Side-chain replacements in a minibinder against a Clostridium metallo-endopeptidase

The target is an ImmA/IrrE family metallo-endopeptidase from Clostridium.

Target sequence: MLNHINILGINYKIKYLNDLIERENLYGEIDYHKQTIRIDESMRRDRKVRTLIHEILHGIMESLGYNDINCDEEKIQNISNALYLLLENNPKLLSLFSLR

Starting binder sequence: MEDAYRRFTRADIEIFARLLEEFFEVLRRSPSPEEALRNTRFYEEVQRRVGFPEEEGLAFVEAYIELSRILRRLSN

A model of the two together, with the target as the first chain:
């Protein structure tokens, strides 16, 4: 699984932790100050990926200043689900989004 | 995929993919993503088919661009 990622120039370390759900009632978390993403290790791989995309989206929204959206977990979940479905069902789209 | 998170049909995804392709064709000729968005009906079509309010549609497009960059870097 991925262990670090750069989001809009900010480097995040990704940690996979046992018992994150059990101890803290969290599937995943992003910490903008520490620049860390924490993901519960016990989840199935597809759930880990979905959770990771959810936290990455928080990172993107934070850096772009979409604060109202970023504070609304229902909106974040809806957008992240749409992102996952597009990437899963239309892999050719990745090549179209290569804007460097 | 969980039922609570299942908002799109395959047809919706295919239409959305085509709209994004059209958007990126306009983007190549535009000075900025904001200009490209103003010169296409992308927001209206995304709202109509996916149900995002206008501000969420813009946020979605910008998130998709960055996520795509991230995934491309990881593929190399």
């Amino acid at each position: 699984m991925l262990n670090h990622i750069n989001i809009l120039g900010i480097n995040y370390k990704i940690k996979y932790l046992n018992d994150l759900i059990e101890r803290e009632n969290l599937y995943g978390e992003i910490d903008y100050h520490k620049q860390t993403i924490r993901i519960d290790e016990s989840m199935r791989r597809d759930r880990k990926v979905r959770t990771l995309i959810h936290e990455i989206l928080h990172g993107i929204m934070e850096s772009l200043g979409y604060n109202d959206i970023n504070c609304d977990e229902e909106k974040i979940q809806n957008i992240s689900n749409a992102l996952y479905l597009l990437l899963e069902n239309n892999p050719k789209l990745l090549s179209l989004f290569s804007l460097r | 995929m969980e039922d609570a998170y299942r908002r799109f049909t395959r047809a919706d995804i295919e239409i959305f993919a085509r709209l994004l392709e059209e958007f990126f064709e306009v983007l190549r000729r535009s000075p900025s993503p904001e200009e490209a968005l103003r010169n296409t009906r992308f927001y209206e079509e995304v709202q109509r088919r996916v149900g995002f309010p206008e501000e969420e549609g813009l946020a979605f497009v910008e998130a998709y661009i960055e996520l795509s960059r991230i995934l491309r870097r990881l593929s190399n």

Every structure here is computed rather than measured, as is every verdict on whether a replacement helps binding, hurts it or leaves it alone.

Mutant 1. With R7P, predicted binding is essentially unchanged. Arg7, in the binder's first helix, rests against target Asn78, which proline only grazes. The binder's Tyr5 picks up a hydrogen bond to that asparagine, perhaps making up the difference. The starting sequence remains the working design.

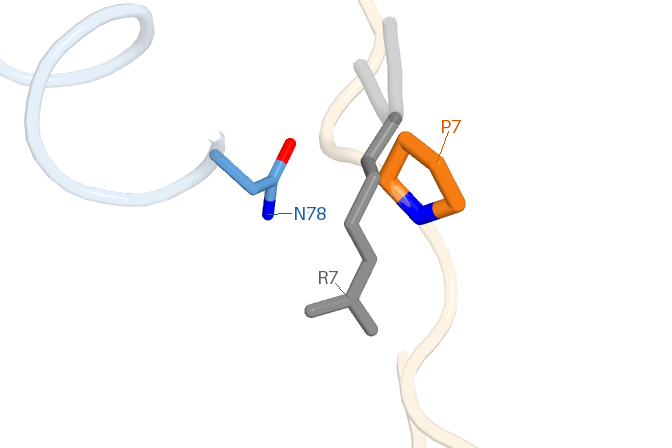
R7P beside target Asn78, with the old binder laid onto the new pose, the old side chain gray, the new one orange and the target blue. The close-ups each come from a single predicted structure, whose polar contacts are dashed; the text counts only contacts that most of the models share.

Mutant 2. F16K, E66R and R69I together bring a large predicted loss and are dropped. Binder Phe16 normally touches target Leu86, while Glu66 lies against target Leu8 and Ile60 and hydrogen-bonds to the Leu8 backbone. Positive charges may suit these greasy spots poorly, but the mutant has no reliable placement to inspect, and we cannot divide the blame.

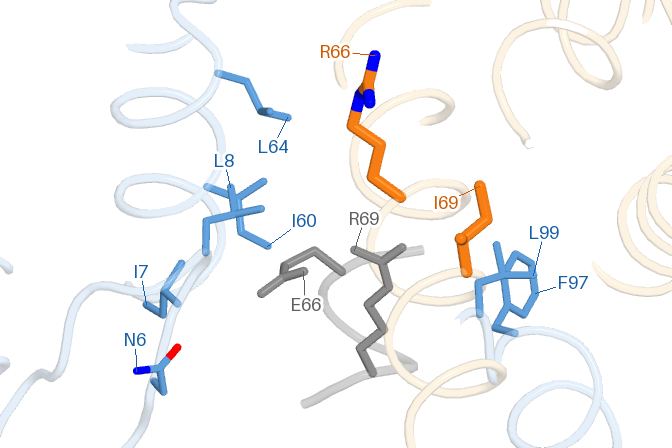
E66R and R69I laid onto the earlier pose, near target Leu8, Ile60 and Leu64.

Mutant 3. R72K with R73M, both in helix 5, leaves predicted binding about level. Neither residue at 72 holds a steady contact. Methionine gives up Arg73's hydrogen bond to the backbone of target Asn6, so that bond seems dispensable, though a new salt bridge from binder Arg10 to target Glu88 may compensate. We keep the working design.

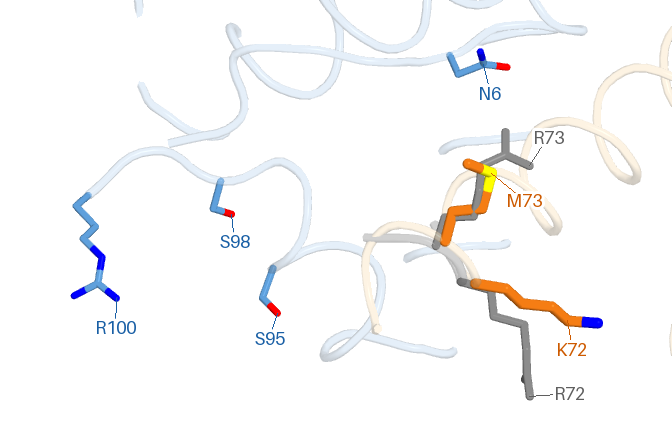
R73M and R72K with target Asn6, Ser95 and Ser98.

Mutant 4. The pair F60N and R69A is expected to be a much weaker binder and is discarded. Phe60, on helix 5, sits among target Ile79, Ala82, Leu83 and Leu86, whereas Arg69 has no regular partner. No dependable complex emerges. The likelier culprit is the small polar asparagine in a hydrophobic patch, although it is not tested alone.

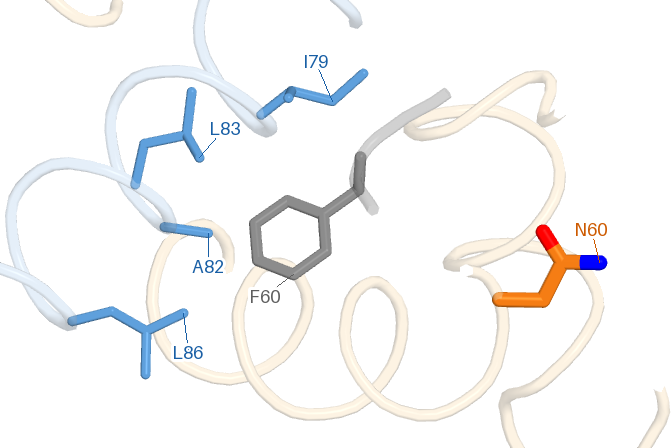
F60N laid onto the earlier pose, among target Ile79, Ala82, Leu83 and Leu86.

Mutant 5. R72K and L74Y make no real difference to predicted binding. Near the binder's C-terminus, tyrosine extends Leu74's contact with target Leu2 to His4 and Ile5, and Lys72 reaches target Ser98. Touching more of the target is not necessarily a gain, and neither replacement is kept.

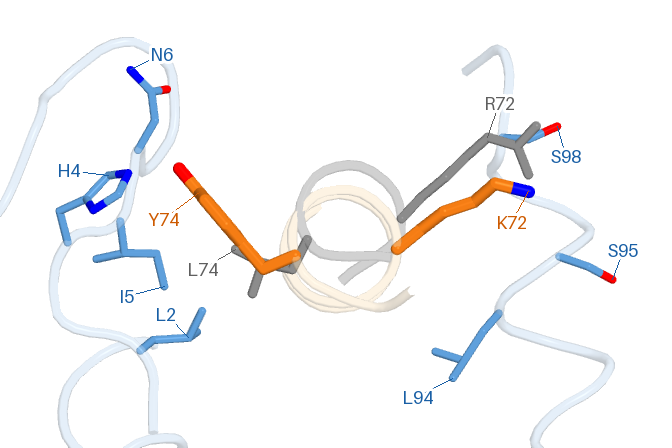
L74Y and R72K with target Leu2, His4, Ile5 and Ser98.

Mutant 6. S68V gives a predicted loss, and we leave it behind. Ser68, in helix 5, has no steady partner, while valine meets target Phe97. However, binder Phe60 loses target Leu86, which suggests that the branched side chain disturbs how the helix sits.

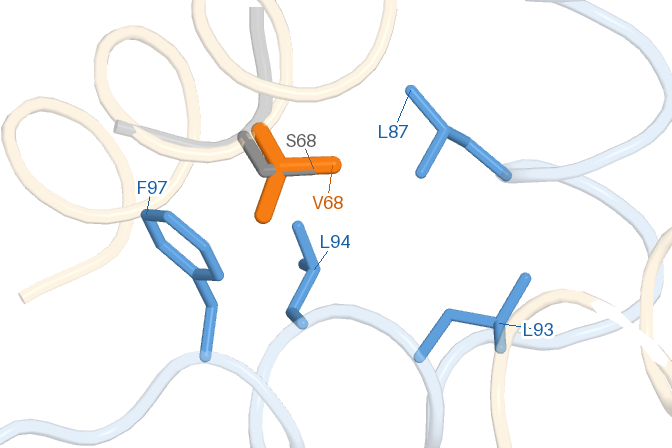
S68V near target Leu87, Leu93, Leu94 and Phe97.

Mutant 7. After E55D, predicted binding is much the same. Binder Glu55 only brushes target Tyr66 and Ile69, and the shorter aspartate forms a salt bridge with target Lys75. That lysine already pairs with binder Glu56 in the working design, so another acid may add little. Glutamate stays.

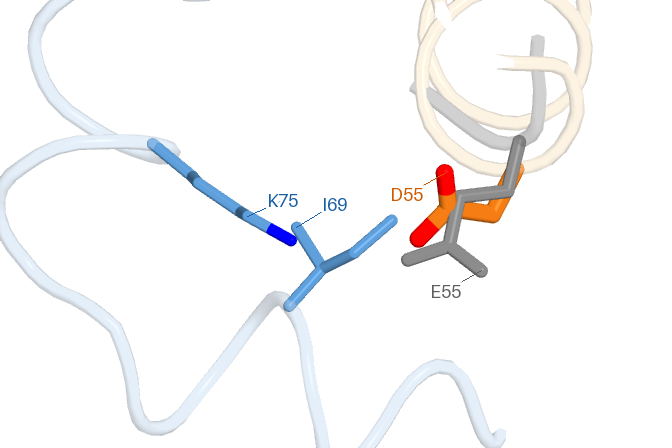
E55D with target Ile69 and Lys75.

Mutant 8. I70K sharply reduces predicted binding and is rejected. Ile70, on helix 5, leans on Ile5 in a target strand. With lysine there the binder finds no convincing position, plausibly because a long, charged side chain cannot be accommodated against that strand.

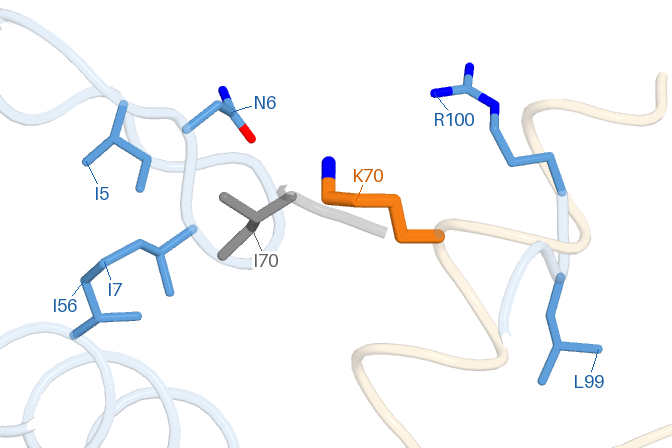
I70K laid onto the earlier pose, near target Ile5, Asn6, Ile7 and Ile56.

Mutant 9. Combining Y5F with S68V is expected to give a weaker binder. Binder Tyr5 scarcely reaches target Asn81, whereas phenylalanine contacts target Arg50, Tyr84 and Leu85. Val68 meets target Leu94 and Phe97, but binder Phe60 again loses a partner, now Ala82. S68V alone is already unfavorable, and Y5F does not rescue it. Both are dropped.

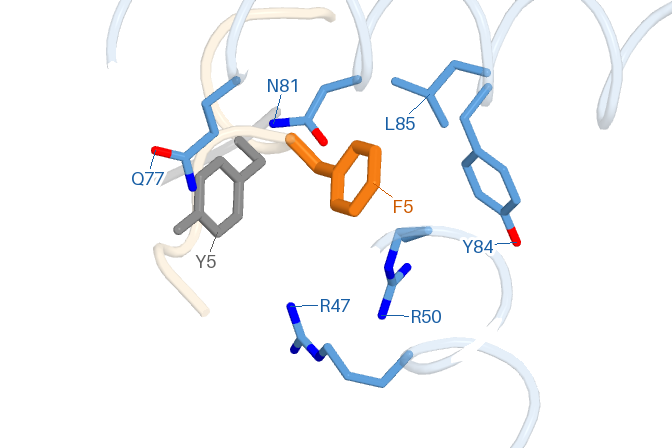
Y5F near target Arg50, Asn81, Tyr84 and Leu85.

Mutant 10. For R69K with I70V, we see a predicted loss. Position 69 stays out of contact, and valine touches target Ile7 as well as Ile5. But the binder shifts, breaking the hydrogen bonds from its Glu66 and Arg73 to the target backbone and parting its Phe60 from target Leu86. These losses probably outweigh the new contacts, and the pair is set aside.

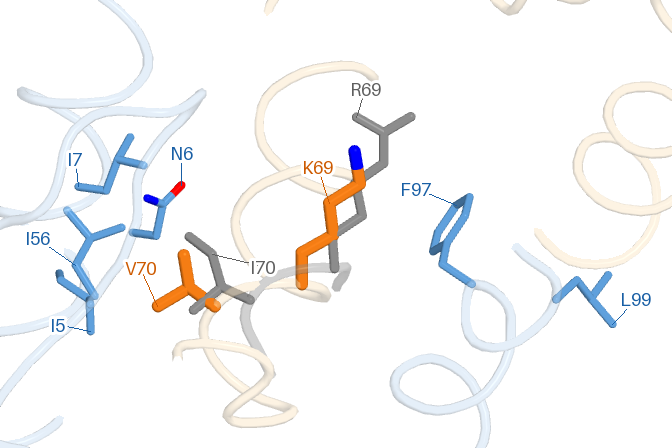
I70V and R69K near target Ile5, Asn6 and Ile7.

Mutant 11. I70S yields a predicted gain and becomes the working design. Serine preserves isoleucine's contact with target Ile5 and adds a hydrogen bond to the backbone of target Asn6, while binder Leu74 reaches target His4. A strand's edge offers free backbone groups, and a short hydroxyl side chain seems suited to them in a way that lysine and valine are not.

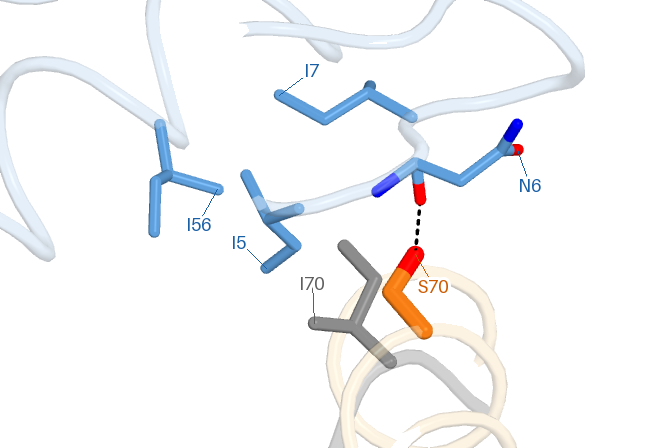
I70S with target Ile5, Asn6, Ile7 and Ile56.

Mutant 12. With E62F and Y64I, predicted binding is greatly reduced, and neither goes forward. On helix 5, Glu62 lies against target Leu64 and hydrogen-bonds to target Tyr66, while Tyr64 covers target Leu86 and its neighbors. The mutant has no trustworthy pose. Losing either the hydrogen bond or the broad ring could be responsible.

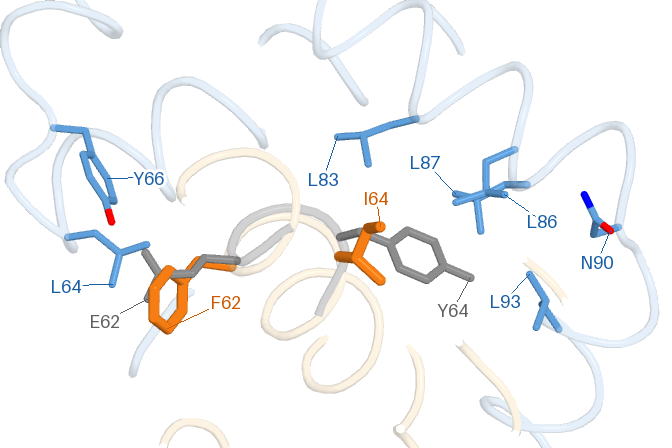
Y64I and E62F with target Leu64, Tyr66, Leu83 and Leu86.

Mutant 13. L71P produces a large predicted loss and is discarded. In the working design, binder Leu71 nestles against target Leu93, Leu96 and Phe97. Proline removes that reach and lacks the backbone NH a helix needs, which may be why no settled complex is found.

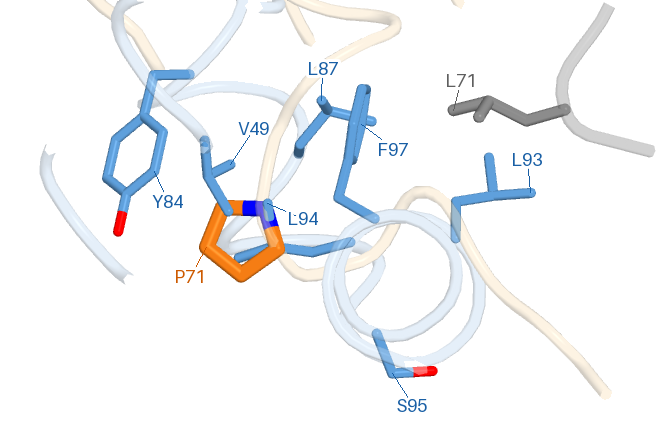
L71P laid onto the earlier pose, near target Leu93, Leu94 and Phe97.

Mutant 14. R72G improves predicted binding, and we carry it forward. Binder Arg72 has been lying against target Leu93, whereas glycine merely skims target Ser98. Binder Tyr64 now meets Leu93, Leu67 reaches target Ile56, and Glu21 forms a salt bridge with target Lys92. Since the earlier lysine mutants change little, the benefit may come from removing a long side chain and letting the surfaces resettle.

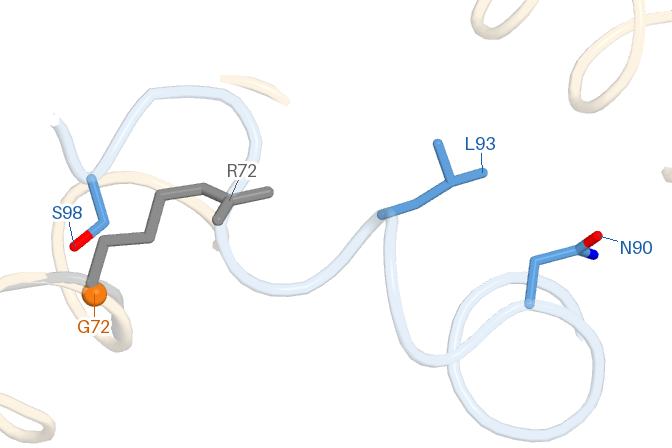
R72G with target Asn90, Leu93 and Ser98.

Mutant 15. S68V, on this newer background, is expected to be a far weaker binder. Serine lightly touches the target from Leu93 to Phe97, and valine presses on Leu94 and Phe97. Meanwhile binder Glu55, Leu58 and Tyr64 lose target Ile69, Tyr66 and Leu93, respectively. Once more a local contact seems to be paid for elsewhere along helix 5, so serine stays.

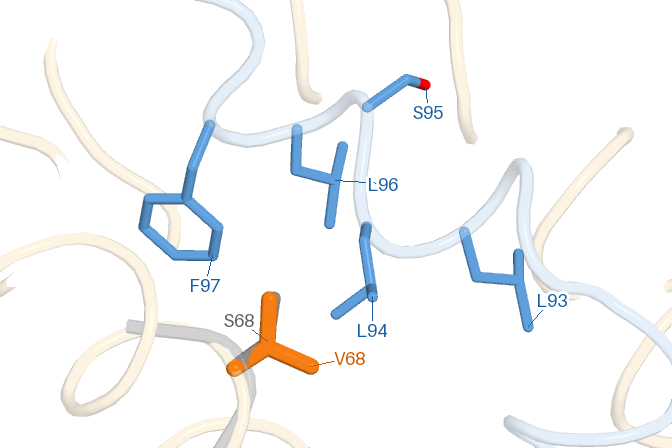
S68V near target Leu93, Leu94, Leu96 and Phe97.

Mutant 16. F24A, Y64F and E66I together give a predicted gain and enter the working design. In helix 2, position 24 trades target Leu96 for Phe97. Phe64 gives up tyrosine's hydrogen bond to the backbone of target Leu93 and lies among Leu83, Leu86, Leu87 and Phe97. Ile66 likewise loses a bond, to the backbone of target Leu8, but keeps Leu8 and Ile60 and adds target Leu64. Nonpolar side chains plausibly match these surfaces better, though no single replacement can take the credit.

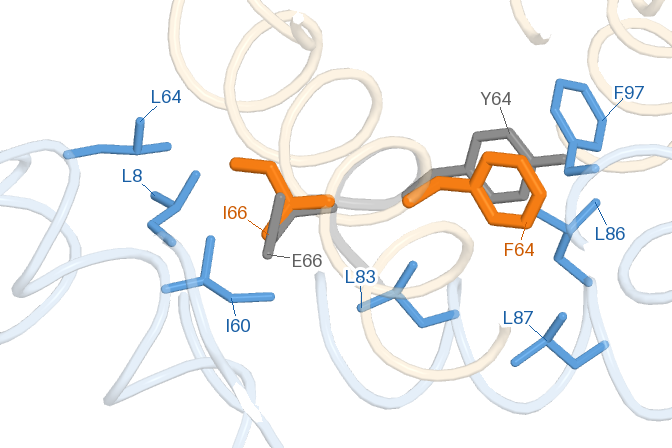
Y64F and E66I with target Leu8, Ile60, Leu64, Leu83, Leu86, Leu87 and Phe97.

Mutant 17. Predicted binding is reduced by E14Q with F60I, and we keep neither. In helix 2, glutamine preserves Glu14's hydrogen bond to target Asn90. Isoleucine at 60 holds target Ile79 but loses the ring's contacts with Ala82 and Leu83. That points to F60I, without isolating it, and hints that being hydrophobic is not enough here.

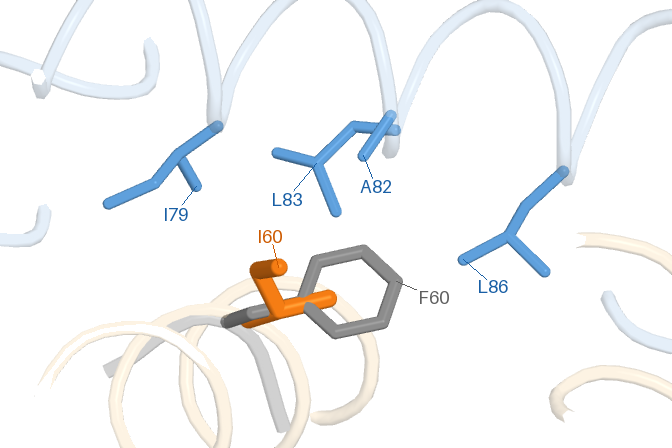
F60I with target Ile79, Ala82, Leu83 and Leu86.

Mutant 18. I13L with S75N is expected to be a stronger binder and is adopted. In helix 2, Ile13 touches target Ala82, Leu85 and Leu86, while leucine retains only Ala82. Position 75 has no steady target partner before or after. The contacts do not explain this gain.

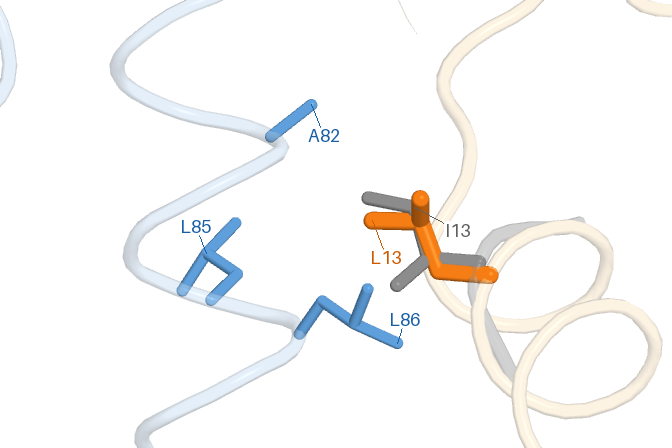
I13L with target Ala82, Leu85 and Leu86.

This last mutant is the best design overall. It carries I13L, F24A, Y64F, E66I, I70S, R72G and S75N, has a confidently modelled interface, and shows a large predicted gain over the start.

Final binder sequence: MEDAYRRFTRADLEIFARLLEEFAEVLRRSPSPEEALRNTRFYEEVQRRVGFPEEEGLAFVEAFIILSRSLGRLNN

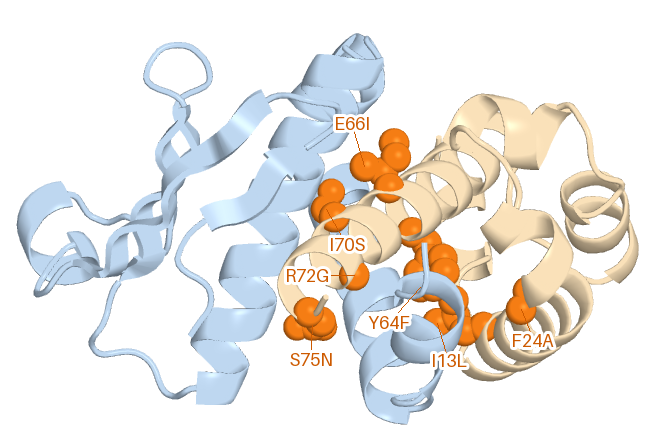
The whole final complex, with the target pale blue, the binder pale orange and the side chains that differ from the start as orange spheres.

So what does this target want? The predictions favor a largely hydrophobic face on helix 5. That means an aromatic ring at binder position 60 against target Ile79, Ala82 and Leu83, another at 64 against Leu83, Leu86, Leu93 and Phe97, and aliphatic side chains at 66, 67 and 71. Helix 2 adds Phe16 against target Leu86, and Leu20, Ala24 and Leu27 around target Leu93, Leu96 and Phe97. The rings and Ile66 are supported only by combined replacements.

The favored polar contacts are precisely placed. The clearest is serine at 70, bonding to the backbone of target Asn6, and the best design also retains binder Glu62 against target Tyr66 and Glu14 against target Asn90. Small residues are preferred nearby, with serine at 68 and glycine at 72. The predictions argue against lysine at 70, proline at 71 and valine at 68, and more tentatively against new positive charges at 16 and 66 or losing the ring at 60. Above all, they favor keeping helix 5 well seated over adding a contact that costs others along its length.